The target is the energy transducer TonB from unclassified Asticcacaulis.

Target sequence: MKTCLSIATVMIMVTTVASAQDVKSEPRFKAPEPAQMLRLYPKEARKAGLGADVIIGCAWSEKGRLTCRVLRETPEGQGFGEATVKGFEAHGRALDVNTASAPDQEKKFRYRWTTK

Starting binder sequence: DEDDEDDEDDGVIFYVFDYDEPPNPRIRIRRIIESFRENLRLNLRFFRRRLRRYRRRGDEEAIRRLFRQMRRYLRARREEFRERLRALRRRRRR

Here is the predicted structure of the unmutated complex.
Amino acid sequence: MKTCLSIATVMIMVTTVASAQDVKSEPRFKAPEPAQMLRLYPKEARKAGLGADVIIGCAWSEKGRLTCRVLRETPEGQGFGEATVKGFEAHGRALDVNTASAPDQEKKFRYRWTTK
Amino acid sequence: DEDDEDDEDDGVIFYVFDYDEPPNPRIRIRRIIESFRENLRLNLRFFRRRLRRYRRRGDEEAIRRLFRQMRRYLRARREEFRERLRALRRRRRR
């Protein structure tokens, strides 16, 4: 009867089966903390109550530093793309980088800014 | 004497998730779950700090707004999680 596998139970099994296959191509990533990003909220947009949806692409170094670019920002011209890139480059990180990782590979993140 | 303007922004929610997903569906599901959990951990401290501040001030309306905001955040995360799973199922049916 027990056919349901809880999300928490999945943690226990992750280390045994899939550890080698996917890691060759892509490291784990650490995102900036909300407090770090809050300090980067574009001031004029924050005063106006504007939010945004941003897509960035980030390459990583062997030391795990991120180099990012804006792929899409909605709305444009309010500084959200630049703020997102600045936050990820300053506070984001690639973890456990394997030297066999493709150096021109890019990880895409979707980042949402909201005042509501 | 620190500026606490960052703590005063009552409506601000942030979250991040992977935009692309790996082709292996088992790894993809793991990444979706890990991203959900990481975003939750990142935001829990942020929400708890604001809740504690509003409780100290006795600001009942801000507390109600914060819980509504948390519910909207969790609903949006659930919807995003479902959509990522639906995209996975669409790829398998092809």

All structures and binding effects described here are inferred by computation, not observed in experiments.

What does F17L+E80A do to the starting binder?

The predicted effect is negative. F17, in the binder's strand, lies against target R110 and forms a backbone hydrogen bond with it, while E80, in the second helix, only grazes that arginine. The variant cannot be placed reliably on the target. Leucine may cover the long arginine side chain less well than a ring does, but the two substitutions cannot be separated. The starting design remains the template, the best design so far, on which each variant is built.

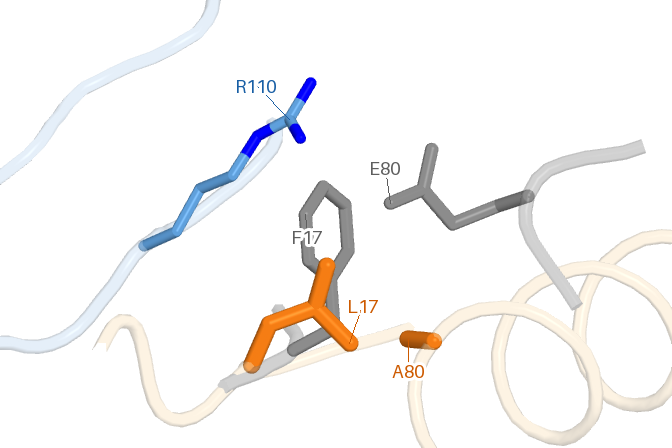
F17L+E80A beside target R110, with old side chains in gray, new ones in orange and target residues in blue. In every panel, a dashed line is a polar contact in that particular model; the description keeps to bonds found in a majority of the models.

How does I13Q+N43V fare?

It ranks worse and is set aside. Binder I13 rests on target T114 and pairs with its backbone, while N43, in the first helix, brushes target P34. The variant's binding mode is uncertain. Glutamine gives up a branched, nonpolar side chain well suited to a strand, which could matter, though valine at 43 may contribute too.

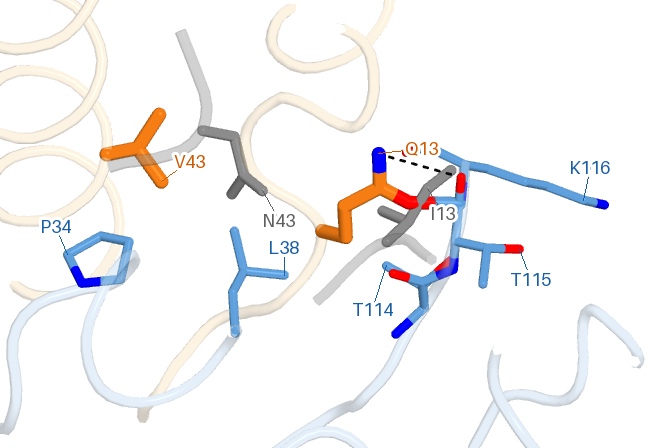
I13Q+N43V with target P34, L38, T114, T115 and K116.

What happens with Y19E+N43H?

Predicted affinity is higher, and the variant becomes the template. In the loop after the binder's strand, E19 keeps the tyrosine's contacts with target I55, K108 and F109, including the backbone hydrogen bond to K108, and also reaches R110. H43 settles against target P34, which asparagine only skimmed. Binder D20 now touches target K107, although it also nears the like-charged E26. An acid among basic residues and a ring against proline are both plausible sources of the gain.

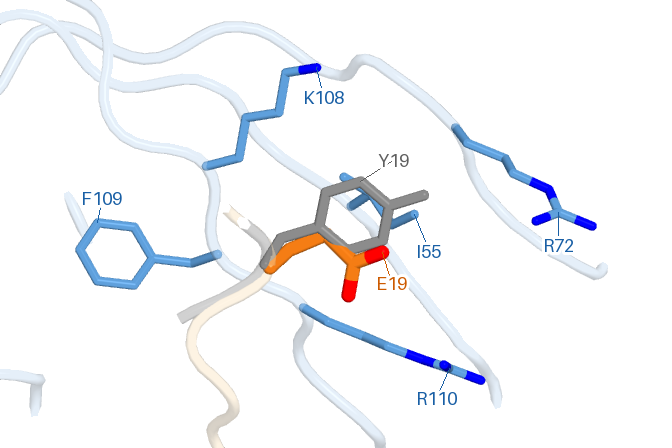
Y19E with target I55, K108, F109 and R110.

What is the effect of R30Q+L42I?

The pair is predicted to destabilize the complex greatly and is dropped. Both positions are in the binder's first helix, where R30 has only a glancing contact with target D22 and L42 lies against target E33 and P34. No dependable arrangement emerges for the variant. Isoleucine branches closer to the backbone and may fit this spot poorly, but the loss of the arginine is not tested separately.

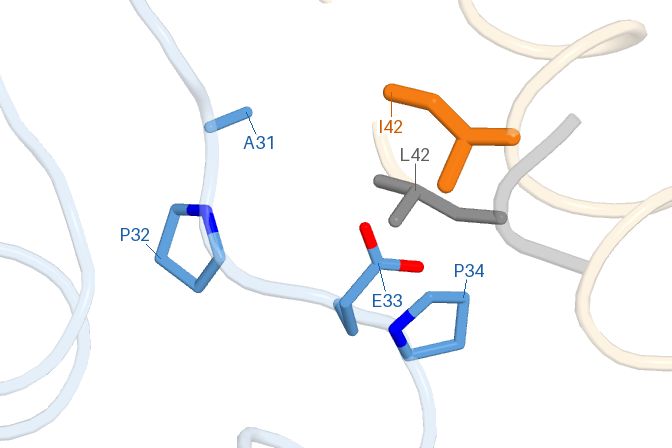
L42I with target A31, P32, E33 and P34.

How does V12I compare with the template?

It ranks about the same, so valine stays. Either side chain, at the start of the binder's strand, leans on target L38, and elsewhere binder D20 loses touch with target K107. The extra carbon appears to be tolerated without finding a new partner.

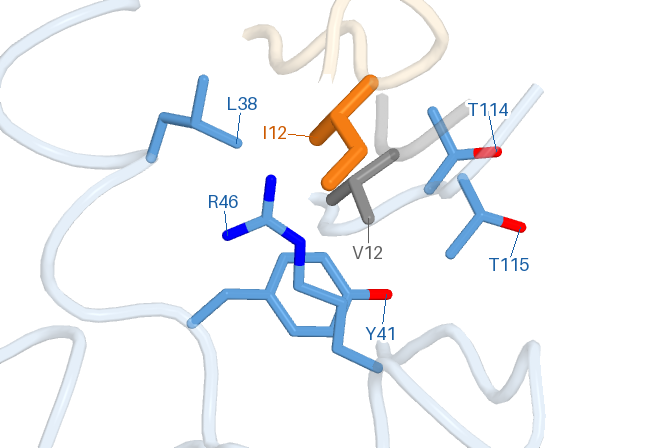
V12I with target L38, Y41, R46, T114 and T115.

And V16A, farther along the strand?

Predicted affinity is much lower, and the substitution is discarded. Binder V16 nestles against the rings of target F88 and Y111, whereas the alanine variant has no well-defined position on the target. This substitution stands alone, so the loss belongs to position 16. Alanine probably leaves the aromatic patch underfilled, and it also favors a strand less than valine does.

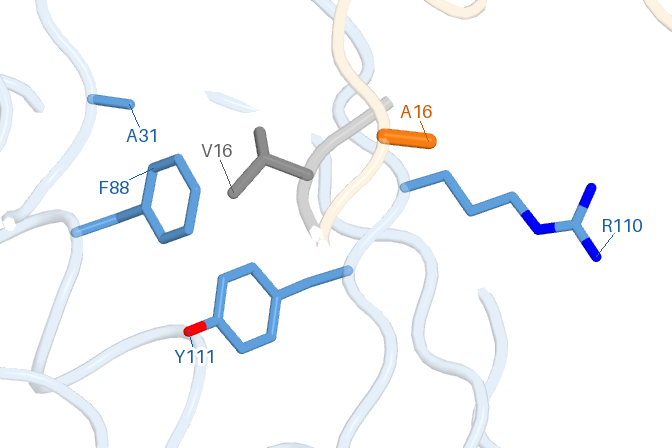
V16A with target A31, F88, R110 and Y111.

What does L42Q do on its own?

It is far inferior by the score, and the template is unchanged. Binder L42 covers target E33 and P34, but with glutamine the complex cannot be modelled with confidence. Losing a nonpolar contact may be costly in this particular template, though there are no trustworthy new contacts to confirm it.

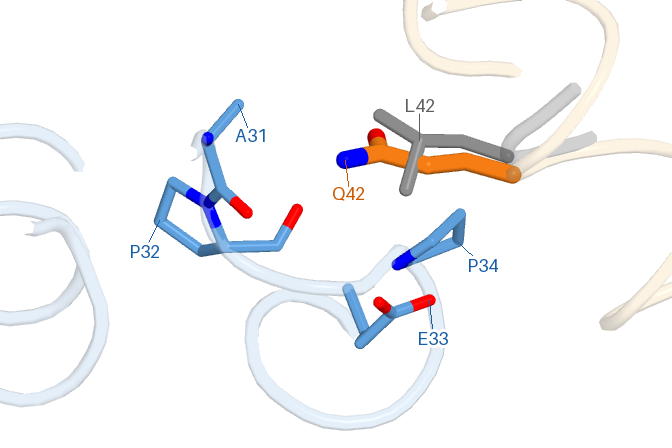
L42Q laid onto the earlier design's pose, with target A31, P32, E33 and P34.

Where does V16K+E19Y rank?

It ranks far worse and is not kept. Lysine puts a charge where binder V16 meets target F88 and Y111, and tyrosine removes the acid near target K108 and R110. The resulting pose is unreliable. Given the V16A result, disturbing the aromatic patch is a reasonable suspect, but the return to tyrosine may share the responsibility.

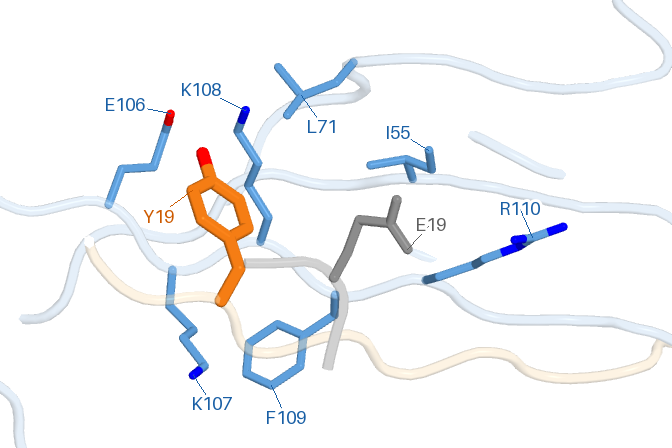
E19Y laid onto the earlier design's pose, with target I55, K107, K108, F109 and R110.

What comes of Y15F+Q69L?

The variant is predicted to stabilize the complex substantially and takes over as the template. F15, in the binder's strand, keeps the tyrosine's backbone hydrogen bond and side-chain contact with target R112. In the second helix, Q69 touches target K116, whereas L69 has no lasting partner on the target.

These local changes do little to explain so large a gain. Elsewhere, salt bridges form from binder E19 to target R110 and from binder E80 to target R112, even as binder R84 approaches the like-charged R110 and binder D20 slips off target K107 and K108. A small repositioning may improve the charge pairing overall, with neither substitution singled out.

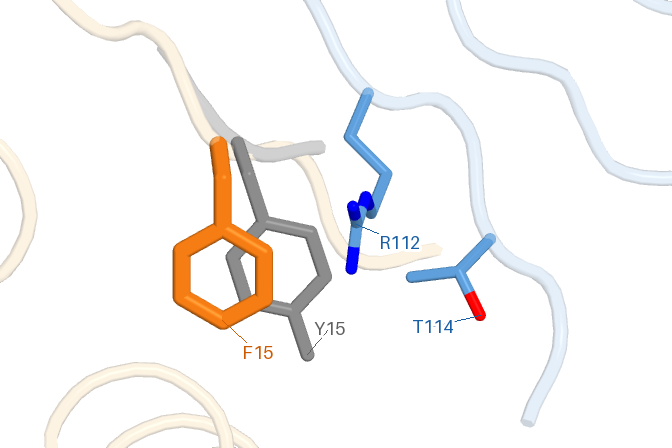
Y15F with target R112 and T114.

How does the binder respond to D18N+F46Y?

Predicted affinity is lower, so neither substitution carries forward. At the end of the binder's strand, D18 forms a salt bridge with target K107 while sitting near the acidic E26. N18 escapes that repulsion but trades the salt bridge for a hydrogen bond. Y46, in the first helix, meets target P34 and A35 just as phenylalanine does. Binder D9 also loses its salt bridge to target R46. Weaker charge pairing could explain the decline, although a cost from the tyrosine hydroxyl cannot be excluded.

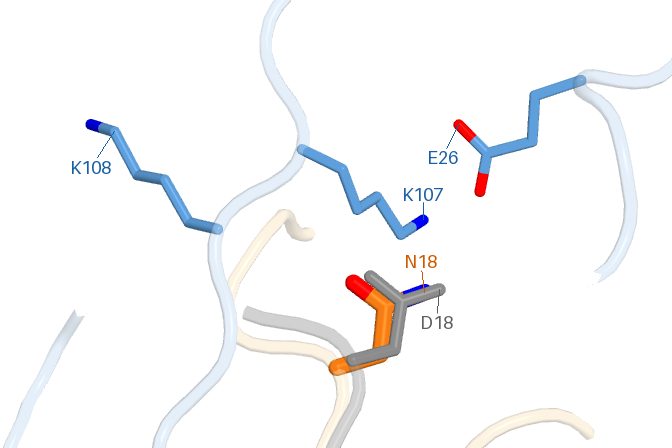
D18N, with the old binder laid onto the new pose, beside target E26, K107 and K108.

What does L42Q do in the template that carries Y15F+Q69L?

Here the predicted effect is positive, and Q42 joins the template. Leucine in this setting contacts only target P34. Glutamine keeps that contact, extends to E33, and hydrogen bonds to both E33 and the backbone of A31. Binder D20 also regains contact with target K108.

The same substitution ranks far worse without Y15F+Q69L, so glutamine is not simply the better residue. Its amide may pay off only when the helix is positioned to offer it hydrogen-bond partners.

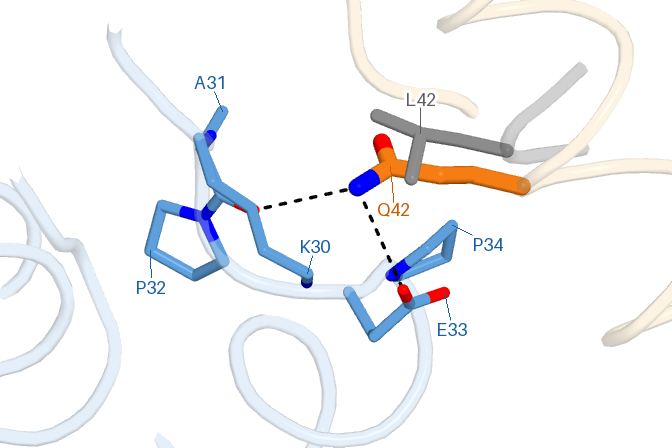
L42Q with target K30, A31, P32, E33 and P34.

What about F14P+D18W?

This variant is predicted to destabilize the complex severely and is left behind. Binder F14 fills a broad nonpolar site made of target P34, M37, L38, Y111 and W113, while P14 merely grazes target T114. W18 gives up the salt bridge to target K107 and instead lies against R110, pairing with its backbone.

Binder E19 loses target I55 and its backbone bond to K108, and binder E8 loses its hydrogen bond to target R46. Binder R31 gains one to the backbone of target E26. The strand seems to have slipped, which would fit proline's small size and missing backbone NH, though the bulky tryptophan could also displace it.

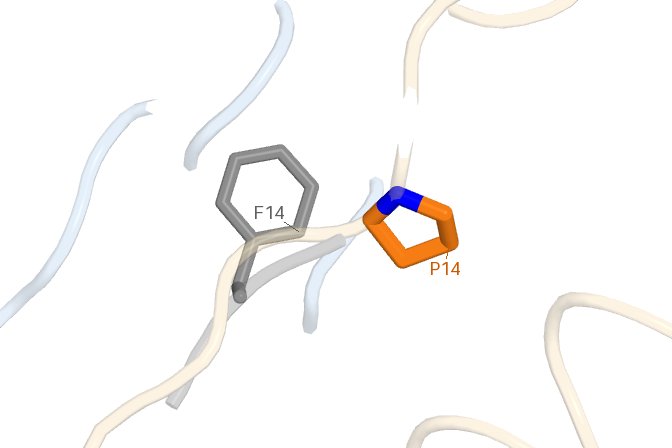
F14P, with the old binder laid onto the new pose and no target residue close enough to be drawn.

How do the conservative substitutions E19D+F46L perform?

They rank far worse, and the template stands. Binder D19 still touches target I55, K108, F109 and R110 and keeps the backbone bond to K108, but the salt bridge to R110 disappears. Binder L46 only skims target P34 and A35, where phenylalanine makes firm contact with both and with L38. Binder D20 picks up target K107, and binder E8 loses its bond to target R46. Both new side chains are smaller, so insufficient reach at either site may be the cause.

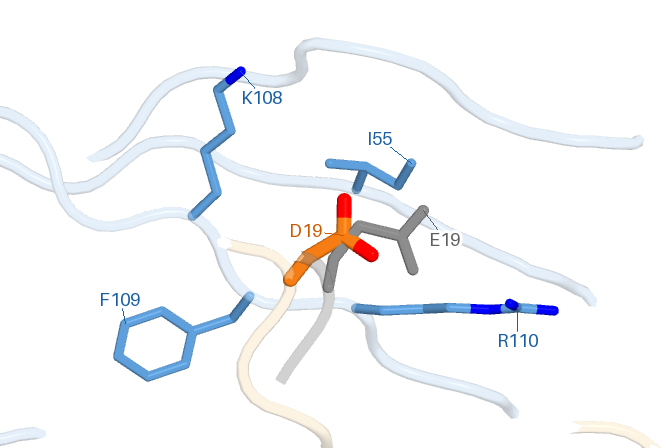
E19D with target I55, K108, F109 and R110.

What follows from E8P+Q42Y?

The predicted effect is strongly negative, and the pair is rejected. E8, in the binder's acidic opening loop, makes a backbone hydrogen bond to target R46, and binder Q42 bonds to target A31 and E33. The variant has no convincing placement. Proline restricts the loop, and tyrosine is probably too bulky to reproduce the amide's bonds, so either could be responsible.

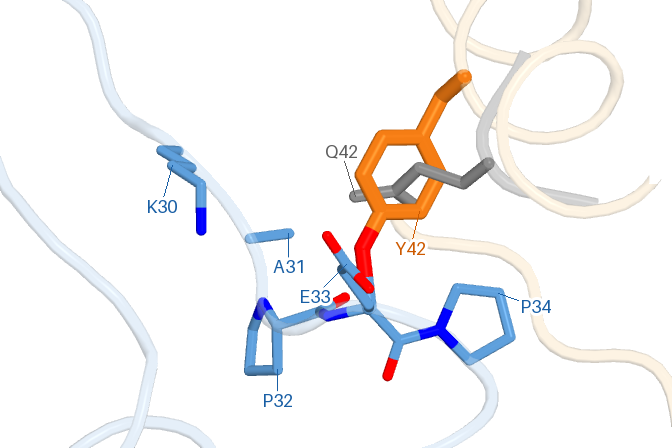
Q42Y with target K30, A31, P32, E33 and P34.

How does F15Q+E19Y turn out?

Predicted affinity is far lower, and the template is retained. Binder F15 pairs with the backbone of target R112, and binder E19 forms a salt bridge with target R110. How the variant would sit is unclear. Tyrosine cannot keep that salt bridge, and glutamine removes a ring that may steady the strand. E19Y is never tested alone, so its share of the loss is unknown.

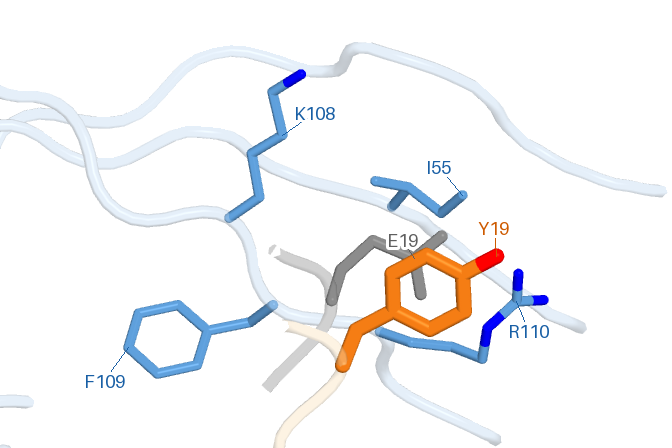
E19Y laid onto the earlier design's pose, with target I55, K108, F109 and R110.

What does G11N+A76E change?

The variant is superior by the score and becomes the template. Just before the binder's strand, G11 only brushes target T114, T115 and K116, whereas N11 rests against K116. E76, in the second helix, lightly touches target T114, where alanine has no stable contact. Binder R72 leaves target K116 to hydrogen bond with T114, binder F15 gains contact with T114, and binder D20 with target K107. Binder E8 loses its bond to target R46. A closer fit around T114 may underlie the gain, which belongs to the pair.

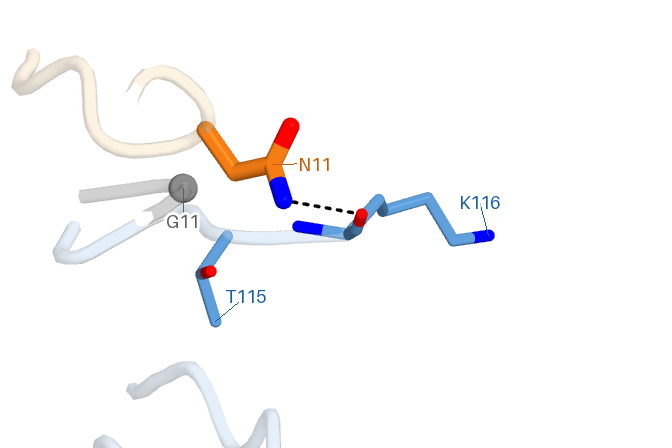
G11N with target T115 and K116.

Which design is best overall?

It is the one carrying G11N+Y15F+Y19E+L42Q+N43H+Q69L+A76E, which ranks far better than the start and has a confidently predicted interface.

Final binder sequence: DEDDEDDEDDNVIFFVFDEDEPPNPRIRIRRIIESFRENLRQHLRFFRRRLRRYRRRGDEEAIRRLFRLMRRYLRERREEFRERLRALRRRRRR

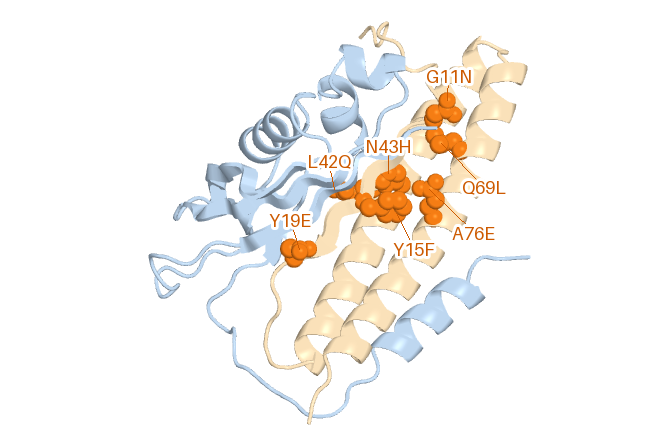
The whole final complex, with the target in pale blue, the binder in pale orange and side chains that differ from the start as orange spheres.

What does this target want from a binder?

The predictions favor a strand whose backbone pairs with target R110, R112 and T114 through binder F17, F15 and I13, extended by a bond from E19 to target K108. Its side chains should be nonpolar: a large ring at 14 for the site around target M37, L38, Y111 and W113, valine at 16 against Y111, and rings at 15 and 17 along the target's arginines. Valine and isoleucine both serve at 12.

Around the strand, the models favor acids facing basic residues, with binder D18 and D20 at target K107, E19 at R110, E80 at R112 and D9 at R46. The first helix covers target P34 with H43 and F46, and benefits from Q42 only in a setting where the amide can reach target A31 and E33.

The clearest thing to avoid is shrinking position 16. On the weaker evidence of paired substitutions, the predictions also disfavor proline or polar replacements at the strand's nonpolar positions, removing the charge at 18, shortening the side chains at 19 and 46, and placing a bulky ring at 42.